The surface this antibody Fv covers on its target, a bacterial DNA-binding transcriptional regulator of the MerR family, is built from helices and their connecting loops. It offers a cluster of arginines, a patch of tyrosines and a few acidic side chains.

The target's sequence: MEYTIRQVAEMVDLTTYTLRYYEKEGLLPFIERNEHGNRIFKDNDIEWVQLVCCLRDTGMPIAEIKDYVDLCRVGDETTEQRRQIILEHKLKVEQKIEKMKQSLVKINKKLKCYNNLTIKEETDVCNPNYKIND

The starting binder: VH: QVQLVQSGAEVKKPGASVKVSCKASGYNITEEAVNWMRQAPGQGLEWMGWINEQIEKITYADKFQGRVTFTLDTSISTAYMELSRLRSDDTAVYYCAREGGLDGPPSGLAIWGQGTLVTVSS VL: DVVMTQSPLSLPVTLGQPASISCRSSQSLVDDDGDTELHWYLQKPGQSPQLLIYEVSNRLSGVPDRFSGSGSGTDFTLKISRVEAEDVGVYYCMQFLEEPITFGQGTKLEIK

The two are predicted to dock like this:
């Protein structure tokens, strides 16, 4: 299948400006142009765009993605370097997930506080600004 | 559903700074670039620049370079525009705006904040 | 910078009559994918600007069909086939192709 930049932008919920910028910065290699000069995205290009989006969504800076793409363009001799980049990113993502899980524990405890709050209590015990009244 | 809600009007003296907030509701502020415009009384619209988290880019229009700063606070889905060393000719309504995104037109600034009047007087 | 020039700057119109606003850019607004980055806005009194027409001729959802846009390259036109009282305000063209993003000076439409 062949896709316009507008169709791709819609698929990945990005603007055409963002996709053009990613291409300009070297994140989207080998996007072809038709005889009218318009970009033509193919199925493999969609896979590249989706990978870039995934890395961005999980917090990889554009410069690091560019380094990864540059290594891909070199070829087979960089396979281990590329694997290490993805592994390190995976570990960072796993650390963020663990932090989020720990934060969720605190949130659940706060919600449980409110769910157990009775209308008869004279103090706002779930409020960090709680003060003892006369 | 998607809205941009700006902070209230401000009165400032020459030489001061102002920081206008633009809170996104119905979406995450990082999903679309935030554009800043201003409009002096009785005048046309003037683009001040934008902040685009998706591409890690901030652009300031040359006229404001060195005096304006755009920031985001992603924890509260809010964009900020700070303009320093205010002059009387900075009196204007300041707007934030974004493109329509997936559910809107493919280009153009489709969603605007309500505007923030900043008055600079001695 | 791309200069956007509107004419007329003041447009008194009799209710029910047509109106036409011209916008000229100092350079082509066609992007490298063939789309033309010219957009039209209406700012009603006391309100924020609202997008009417994107990419020369496409009406935003909810915009009455009496509004139409046309043009190519550097010359663009917004037409209102029958002006209504709610159409009063200032109309702006905007180019969204090159930084800095620029607007025309505005055309104030009034009912005479």
């Amino acid at each position: 299948m062949e896709y316009t930049i507008r169709q791709v932008a819609e698929m990945v919920d990005l603007t055409t400006y963002t996709l053009r910028y990613y291409e300009k910065e070297g994140l989207l290699p080998f996007i072809e142009r038709n005889e009218h000069g318009n970009r033509i995205f193919k199925d493999n290009d969609i896979e590249w765009v989706q990978l870039v989006c995934c890395l961005r969504d999980t917090g990889m800076p554009i410069a690091e993605i560019k380094d990864y793409v540059d290594l891909c363009r070199v070829g087979d001799e960089t396979t281990e370097q590329r694997r290490q980049i993805i592994l390190e990113h995976k570990l960072k993502v796993e650390q963020k997930i663990e932090k989020m899980k720990q934060s969720l524990v605190k949130i659940n405890k706060k919600l449980k506080c409110y769910n157990n709050l009775t209308i008869k209590e004279e103090t706002d015990v779930c409020n960090p600004n709680y003060k003892i009244n006369d | 559903q998607v809205q941009l809600v700006q902070s209230g009007a401000e009165v400032k003296k020459p030489g001061a700074s102002v920081k206008v907030s633009c809170k996104a509701s119905g979406y995450n502020i990082t999903e679309e670039a935030v554009n800043w415009m201003r409009q002096a009384p009785g005048q046309g619209l003037e683009w001040m620049g934008w902040i685009n988290e998706q591409i890690e880019k901030i652009t300031y229009a040359d006229k404001f370079q060195g005096r304006v700063t755009f920031t985001l606070d992603t924890s509260i889905s809010t964009a900020y525009m700070e303009l320093s060393r205010l002059r009387s000719d900075d009196t204007a309504v300041y707007y934030c705006a974004r493109e329509g995104g997936l559910d809107g037109p493919p280009s153009g600034l489709a969603i605007w904040g309500q505007g923030t009047l900043v008055t600079v007087s001695s | 910078d791309v200069v956007m020039t509107q004419s007329p700057l003041s447009l008194p119109v009799t209710l029910g009559q047509p109106a036409s606003i011209s916008c000229r850019s100092s350079q082509s607004l066609v992007d490298d994918d063939g789309d033309t980055e010219l957009h039209w806005y209406l700012q009603k009194p006391g309100q924020s600007p609202q997008l009417l027409i994107y990419e020369v001729s496409n009406r935003l959802s909810g915009v009455p069909d009496r509004f139409s846009g046309s043009g190519s390259g550097t010359d663009f036109t917004l037409k209102i086939s029958r002006v209504e009282a709610e159409d009063v305000g200032v109309y702006y063209c905007m180019q969204f192709l090159e930084e800095p993003i620029t607007f025309g000076q505005g055309t104030k439409l009034e009912i005479k």

Binder residues are always marked heavy or light, and all others belong to the target. Numbering runs sequentially along each chain, following no antibody scheme. Every structure and outcome here is a computed prediction, with nothing measured.

## Lysine at light 32

The first candidate changes light aspartate 32 to lysine. In CDR-L1, the aspartate forms salt bridges with the target's Arg20, Arg33 and Arg39. Is this a neutral change as far as predicted binding goes?

No, it is detrimental. The lysine cannot be placed with confidence, though a positive charge among arginines plausibly meets repulsion. We keep the starting design.

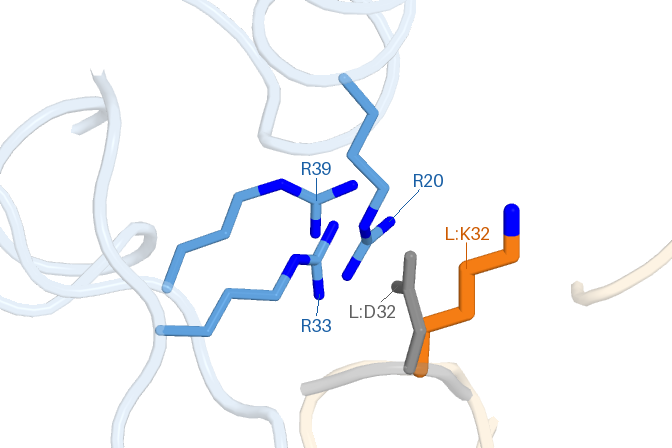
Light aspartate 32 to lysine beside target Arg20, Arg33 and Arg39, with the old side chain gray, the new one orange and target residues blue. Each close-up shows one of several predicted models, with close polar atoms joined by dashes; a bond that most other predictions lack is treated as absent in the text.

## Tryptophan at heavy 106

Heavy Pro106, in CDR-H3, rests against Arg6. If we change heavy proline 106 to tryptophan, is the candidate expected to bind more tightly?

No, predicted binding is essentially unchanged, and proline stays. The large ring only grazes Arg6 and Thr15, so it probably buries little extra surface. Notice that light Asp32 loses its bridges to Arg20 and Arg33 without an overall penalty.

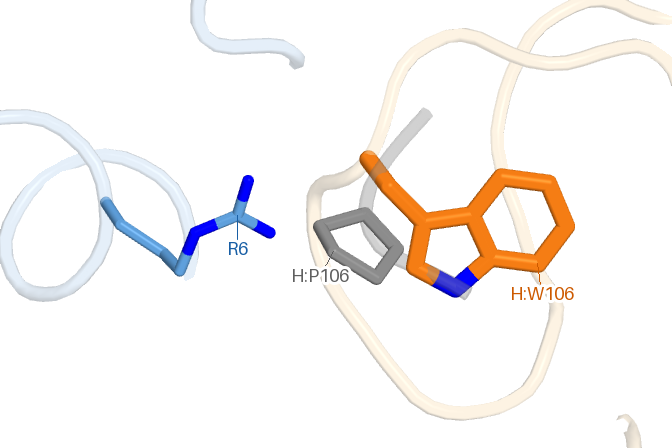
Heavy proline 106 to tryptophan, with target Arg6.

## Tyrosine at heavy 52, glutamate at light 35

Now take heavy asparagine 52 to tyrosine together with light aspartate 35 to glutamate. The asparagine brushes Tyr17 and Thr18, while the aspartate makes a salt bridge with Arg6. Up, down or flat: where does modelled binding go?

Flat, and neither substitution is kept. The tyrosine lies against Thr18 and hydrogen-bonds to it, and the glutamate touches Arg6 without the bridge. A gain might be cancelling a loss, or neither may matter much.

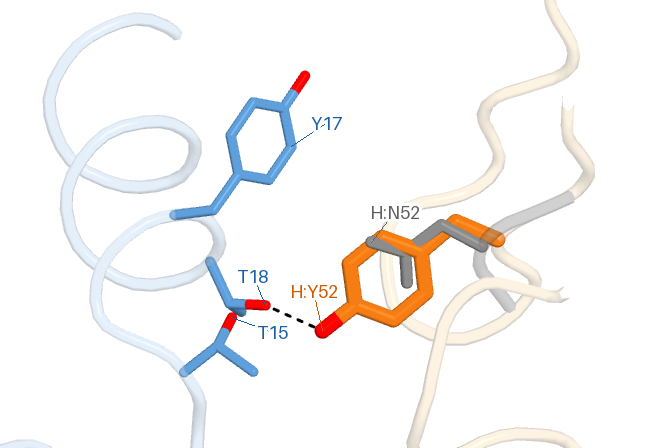
Heavy asparagine 52 to tyrosine, with target Thr15, Tyr17 and Thr18.

## Asparagine at heavy 99

Heavy Glu99, in CDR-H3, scarcely reaches Thr15. True or false: changing heavy glutamate 99 to asparagine weakens predicted binding?

False; it barely shifts. Asparagine makes the same glancing contact, which suggests that the charge contributes little here. Glutamate remains.

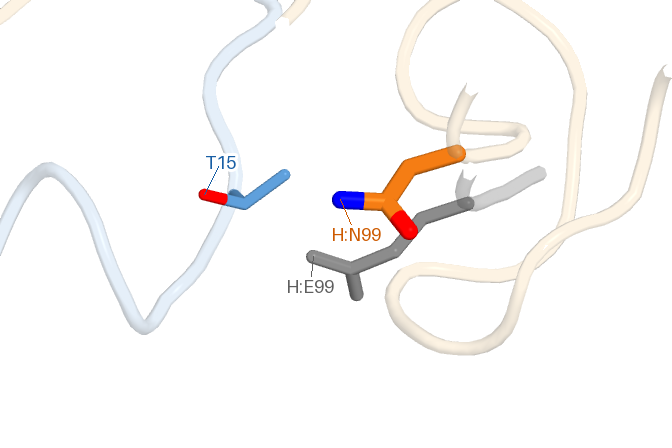
Heavy glutamate 99 to asparagine, with target Thr15.

## Glutamate at light 35

Here is light aspartate 35 to glutamate by itself, lengthening a side chain that pairs with Arg6. Is the change computed to be neutral?

Yes, neutral, so it is set aside. Contact with Arg6 again survives without the salt bridge, which therefore seems dispensable. This also suggests that heavy Tyr52 has little loss to offset in the earlier pair.

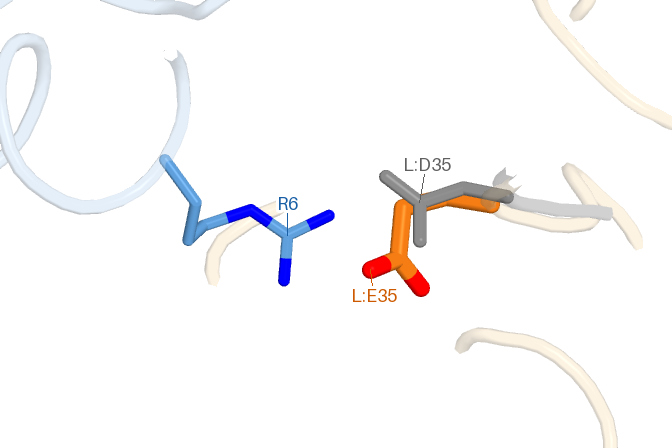
Light aspartate 35 to glutamate, with target Arg6.

## Valine at heavy 57

In CDR-H2, heavy Lys57 hydrogen-bonds to Tyr17. Does changing heavy lysine 57 to valine give tighter predicted binding than the best design so far?

No; it comes out far weaker, and lysine stays. A short, branched valine cannot supply that side-chain bond and might disturb the loop, but its modelled position is too uncertain to settle the cause.

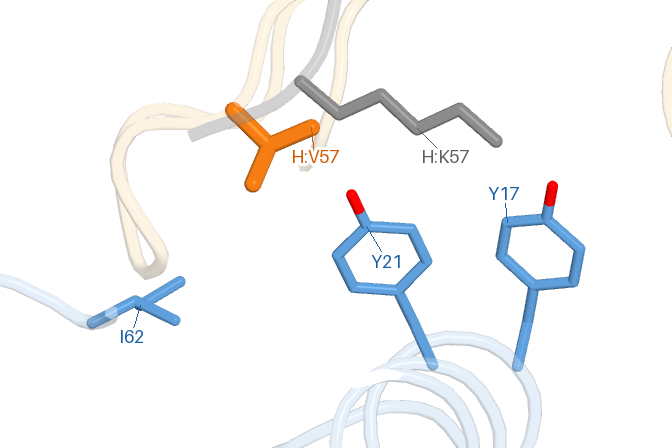
Heavy lysine 57 to valine, with target Tyr17, Tyr21 and Ile62.

## Arginine at heavy 32

Heavy Glu32, in CDR-H1, sits near the similarly charged Asp13. Change heavy glutamate 32 to arginine: is predicted binding up, down or flat?

Up. Arginine forms a salt bridge with Asp13, hydrogen-bonds to its backbone and lies along Leu14 and Thr15. Turning repulsion into attraction is the likely reason, helped by the added packing. This becomes the best design so far.

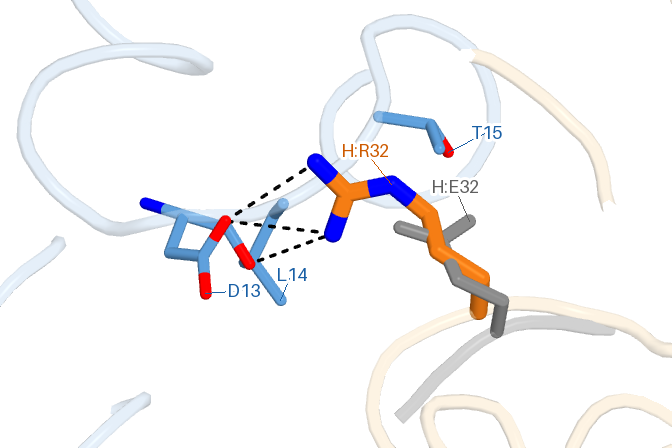
Heavy glutamate 32 to arginine, with target Asp13, Leu14 and Thr15.

## Phenylalanine at light 35

We return to the salt bridge with Arg6 and change light aspartate 35 to phenylalanine. True or false: the candidate is predicted to bind more weakly?

False, it is predicted to bind more strongly, and we carry it forward. The ring settles against Arg6. Arginine has a flat charged end and a hydrocarbon stem, both good partners for an aromatic ring, which may explain the gain.

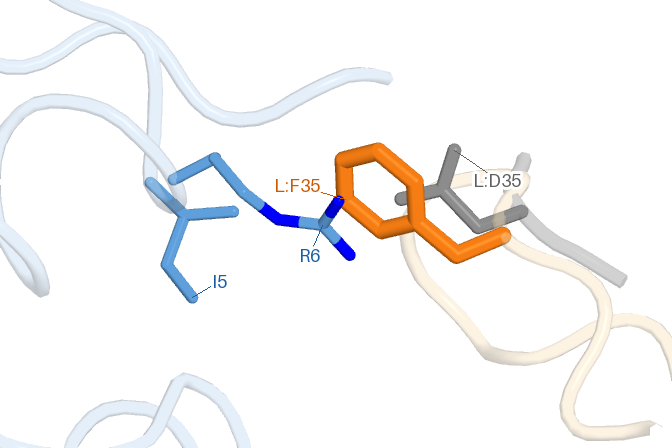
Light aspartate 35 to phenylalanine, with target Ile5 and Arg6.

## Glutamine at light 35

Changing light phenylalanine 35 to glutamine replaces that ring against Arg6 with an amide. Is this neutral for modelled binding?

No, it is detrimental, even though glutamine hydrogen-bonds to Arg6. Taken with aspartate and glutamate, the result suggests that this position benefits more from broad packing than from polar bonds. Phenylalanine stays.

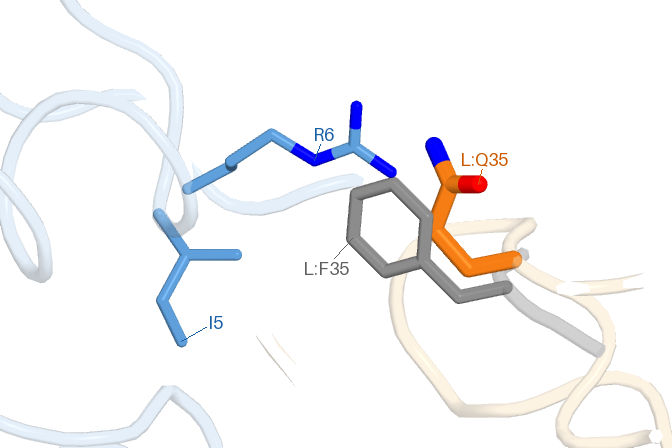
Light phenylalanine 35 to glutamine, with target Ile5 and Arg6.

## Glutamine at light 33

Light Asp33 touches Ile5 and forms salt bridges with Arg20 and Arg39. Does changing light aspartate 33 to glutamine tighten predicted binding?

No; it is much weaker, and the candidate is dropped. Glutamine retains only the Ile5 contact, apparently giving up the attraction to the arginines with nothing in exchange.

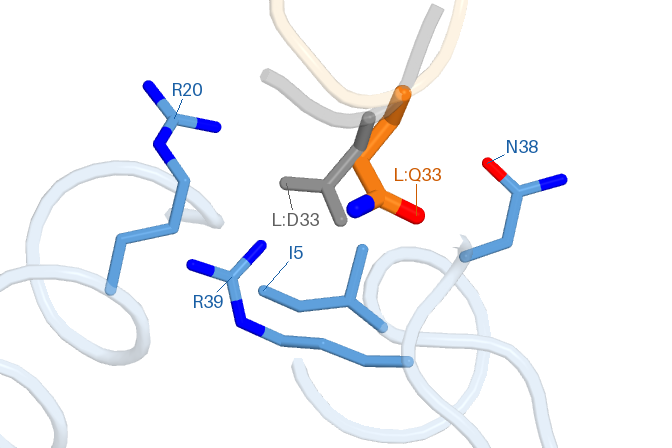
Light aspartate 33 to glutamine, with target Ile5, Arg20, Asn38 and Arg39.

## Tyrosine at light 33, leucine at light 99

This candidate changes light aspartate 33 to tyrosine and light glutamate 99 to leucine. The aspartate bridges Arg20 and Arg39, and the glutamate, in CDR-L3, by now only skims Tyr17. Up, down or flat for computed binding?

Up, and both are carried forward. The tyrosine nestles among Ile5, Arg20, Arg39 and Phe41 and hydrogen-bonds to Glu23, while the leucine presses against Tyr17. The new contacts plausibly outweigh the lost bridges, but we cannot credit either substitution alone. Heavy Lys57 also loses its bond to Tyr17, so that bond may not explain the valine result.

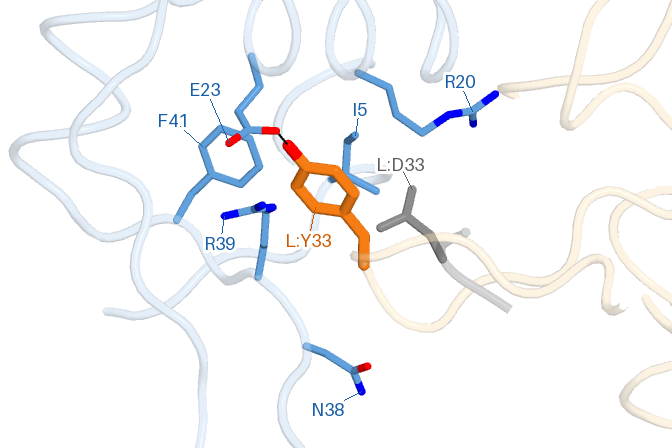
Light aspartate 33 to tyrosine, with target Ile5, Arg20, Glu23, Asn38, Arg39 and Phe41.

## Proline at heavy 102

Heavy Leu102, in CDR-H3, now leans on Asp13. True or false: changing heavy leucine 102 to proline lowers expected affinity?

False; it hardly moves. Proline makes no lasting contact with the target, so the leucine's contact is probably peripheral. We continue with leucine.

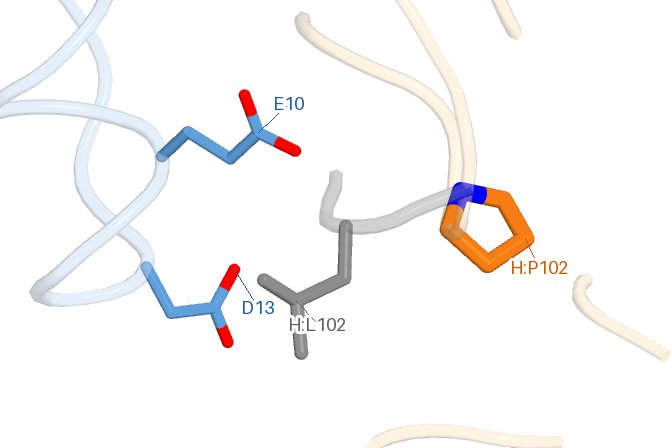
Heavy leucine 102 to proline, with target Glu10 and Asp13.

## Histidine at heavy 32, aspartate at light 33

Take heavy arginine 32 to histidine along with light tyrosine 33 to aspartate. The arginine engages Asp13, Leu14 and Thr15, and the tyrosine meets Ile5, Arg20, Glu23, Arg39 and Phe41. Is the pair neutral for predicted binding?

No, it is detrimental, and neither is kept. Histidine hydrogen-bonds to Asp13 but lacks the salt bridge and packing. Aspartate recovers its bridges to Arg20 and Arg39 but misses Phe41 and Glu23. Either substitution, or both, could be responsible.

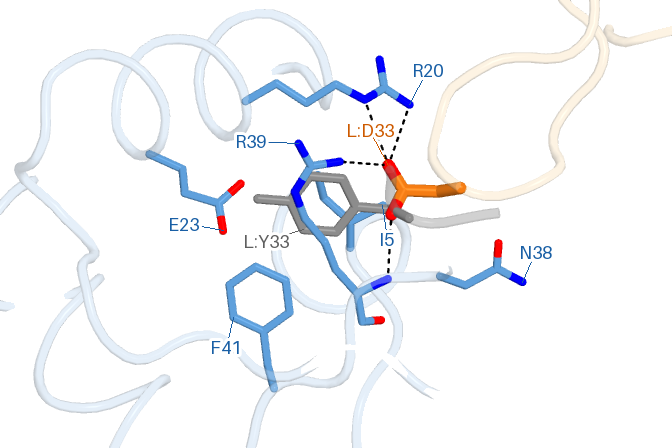
Light tyrosine 33 to aspartate, with target Ile5, Arg20, Glu23, Asn38, Arg39 and Phe41.

## Alanine at heavy 55

Heavy Ile55, in CDR-H2, fits against Thr18 and Tyr21. Change heavy isoleucine 55 to alanine: is modelled binding tighter than in the best design so far?

No; it is far weaker, and isoleucine stays. Alanine still meets Tyr21 but no longer reaches Thr18. Its lone methyl probably leaves the space underfilled, and a new hydrogen bond from heavy Asn52 to Thr18 does not make up the difference.

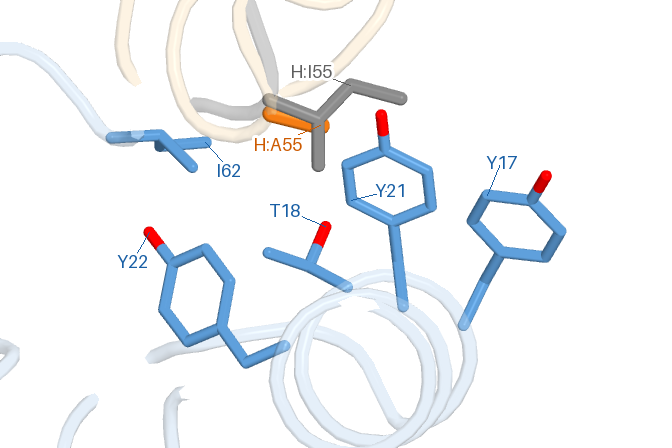
Heavy isoleucine 55 to alanine, with target Tyr17, Thr18, Tyr21, Tyr22 and Ile62.

## What the target asks of a binder

Which candidate ranks highest overall? It combines heavy glutamate 32 to arginine, light aspartate 33 to tyrosine, light aspartate 35 to phenylalanine and light glutamate 99 to leucine. Its predicted binding is far better than the starting design's, and its interface is modelled with confidence.

Its sequence: VH: QVQLVQSGAEVKKPGASVKVSCKASGYNITERAVNWMRQAPGQGLEWMGWINEQIEKITYADKFQGRVTFTLDTSISTAYMELSRLRSDDTAVYYCAREGGLDGPPSGLAIWGQGTLVTVSS VL: DVVMTQSPLSLPVTLGQPASISCRSSQSLVDDYGFTELHWYLQKPGQSPQLLIYEVSNRLSGVPDRFSGSGSGTDFTLKISRVEAEDVGVYYCMQFLELPITFGQGTKLEIK

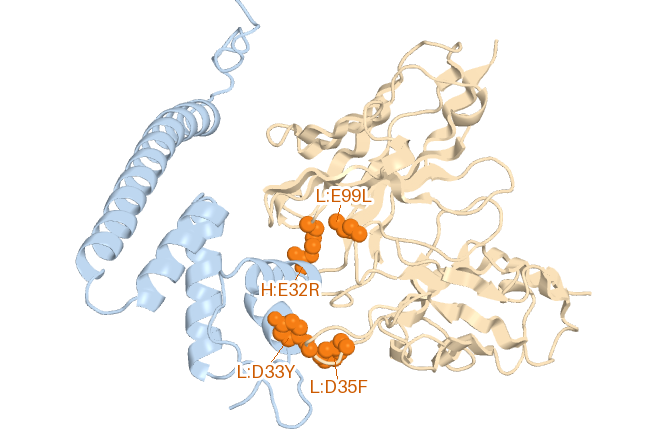
The whole final complex, with the target pale blue, the binder pale orange and side chains that differ from the start as orange spheres.

On the heavy chain, the predictions favor a long, positive side chain at 32, facing Asp13, and hydrophobic bulk at 55, against Thr18 and Tyr21. They also prefer lysine to valine at heavy 57, for reasons the contacts leave open. Heavy Trp50 against Tyr17 and heavy Glu56 paired with Arg56 persist from the start, though no candidate tests them.

On the light chain, they favor phenylalanine at 35 against Arg6, and tyrosine at 33 by Arg20, Arg39 and Phe41 in combination with leucine at 99 against Tyr17. Acidic partners remain around these rings, with light Asp31 and light Glu37 bridging to Arg20 and light Glu55 to Arg6.

The substitutions tried at heavy 52, 99, 102 and 106 make little difference. What the predictions advise against is placing like charges together at heavy 32 or light 32, putting glutamine at light 33 or in place of the ring at light 35, and trimming heavy 55 or 57 to a small side chain.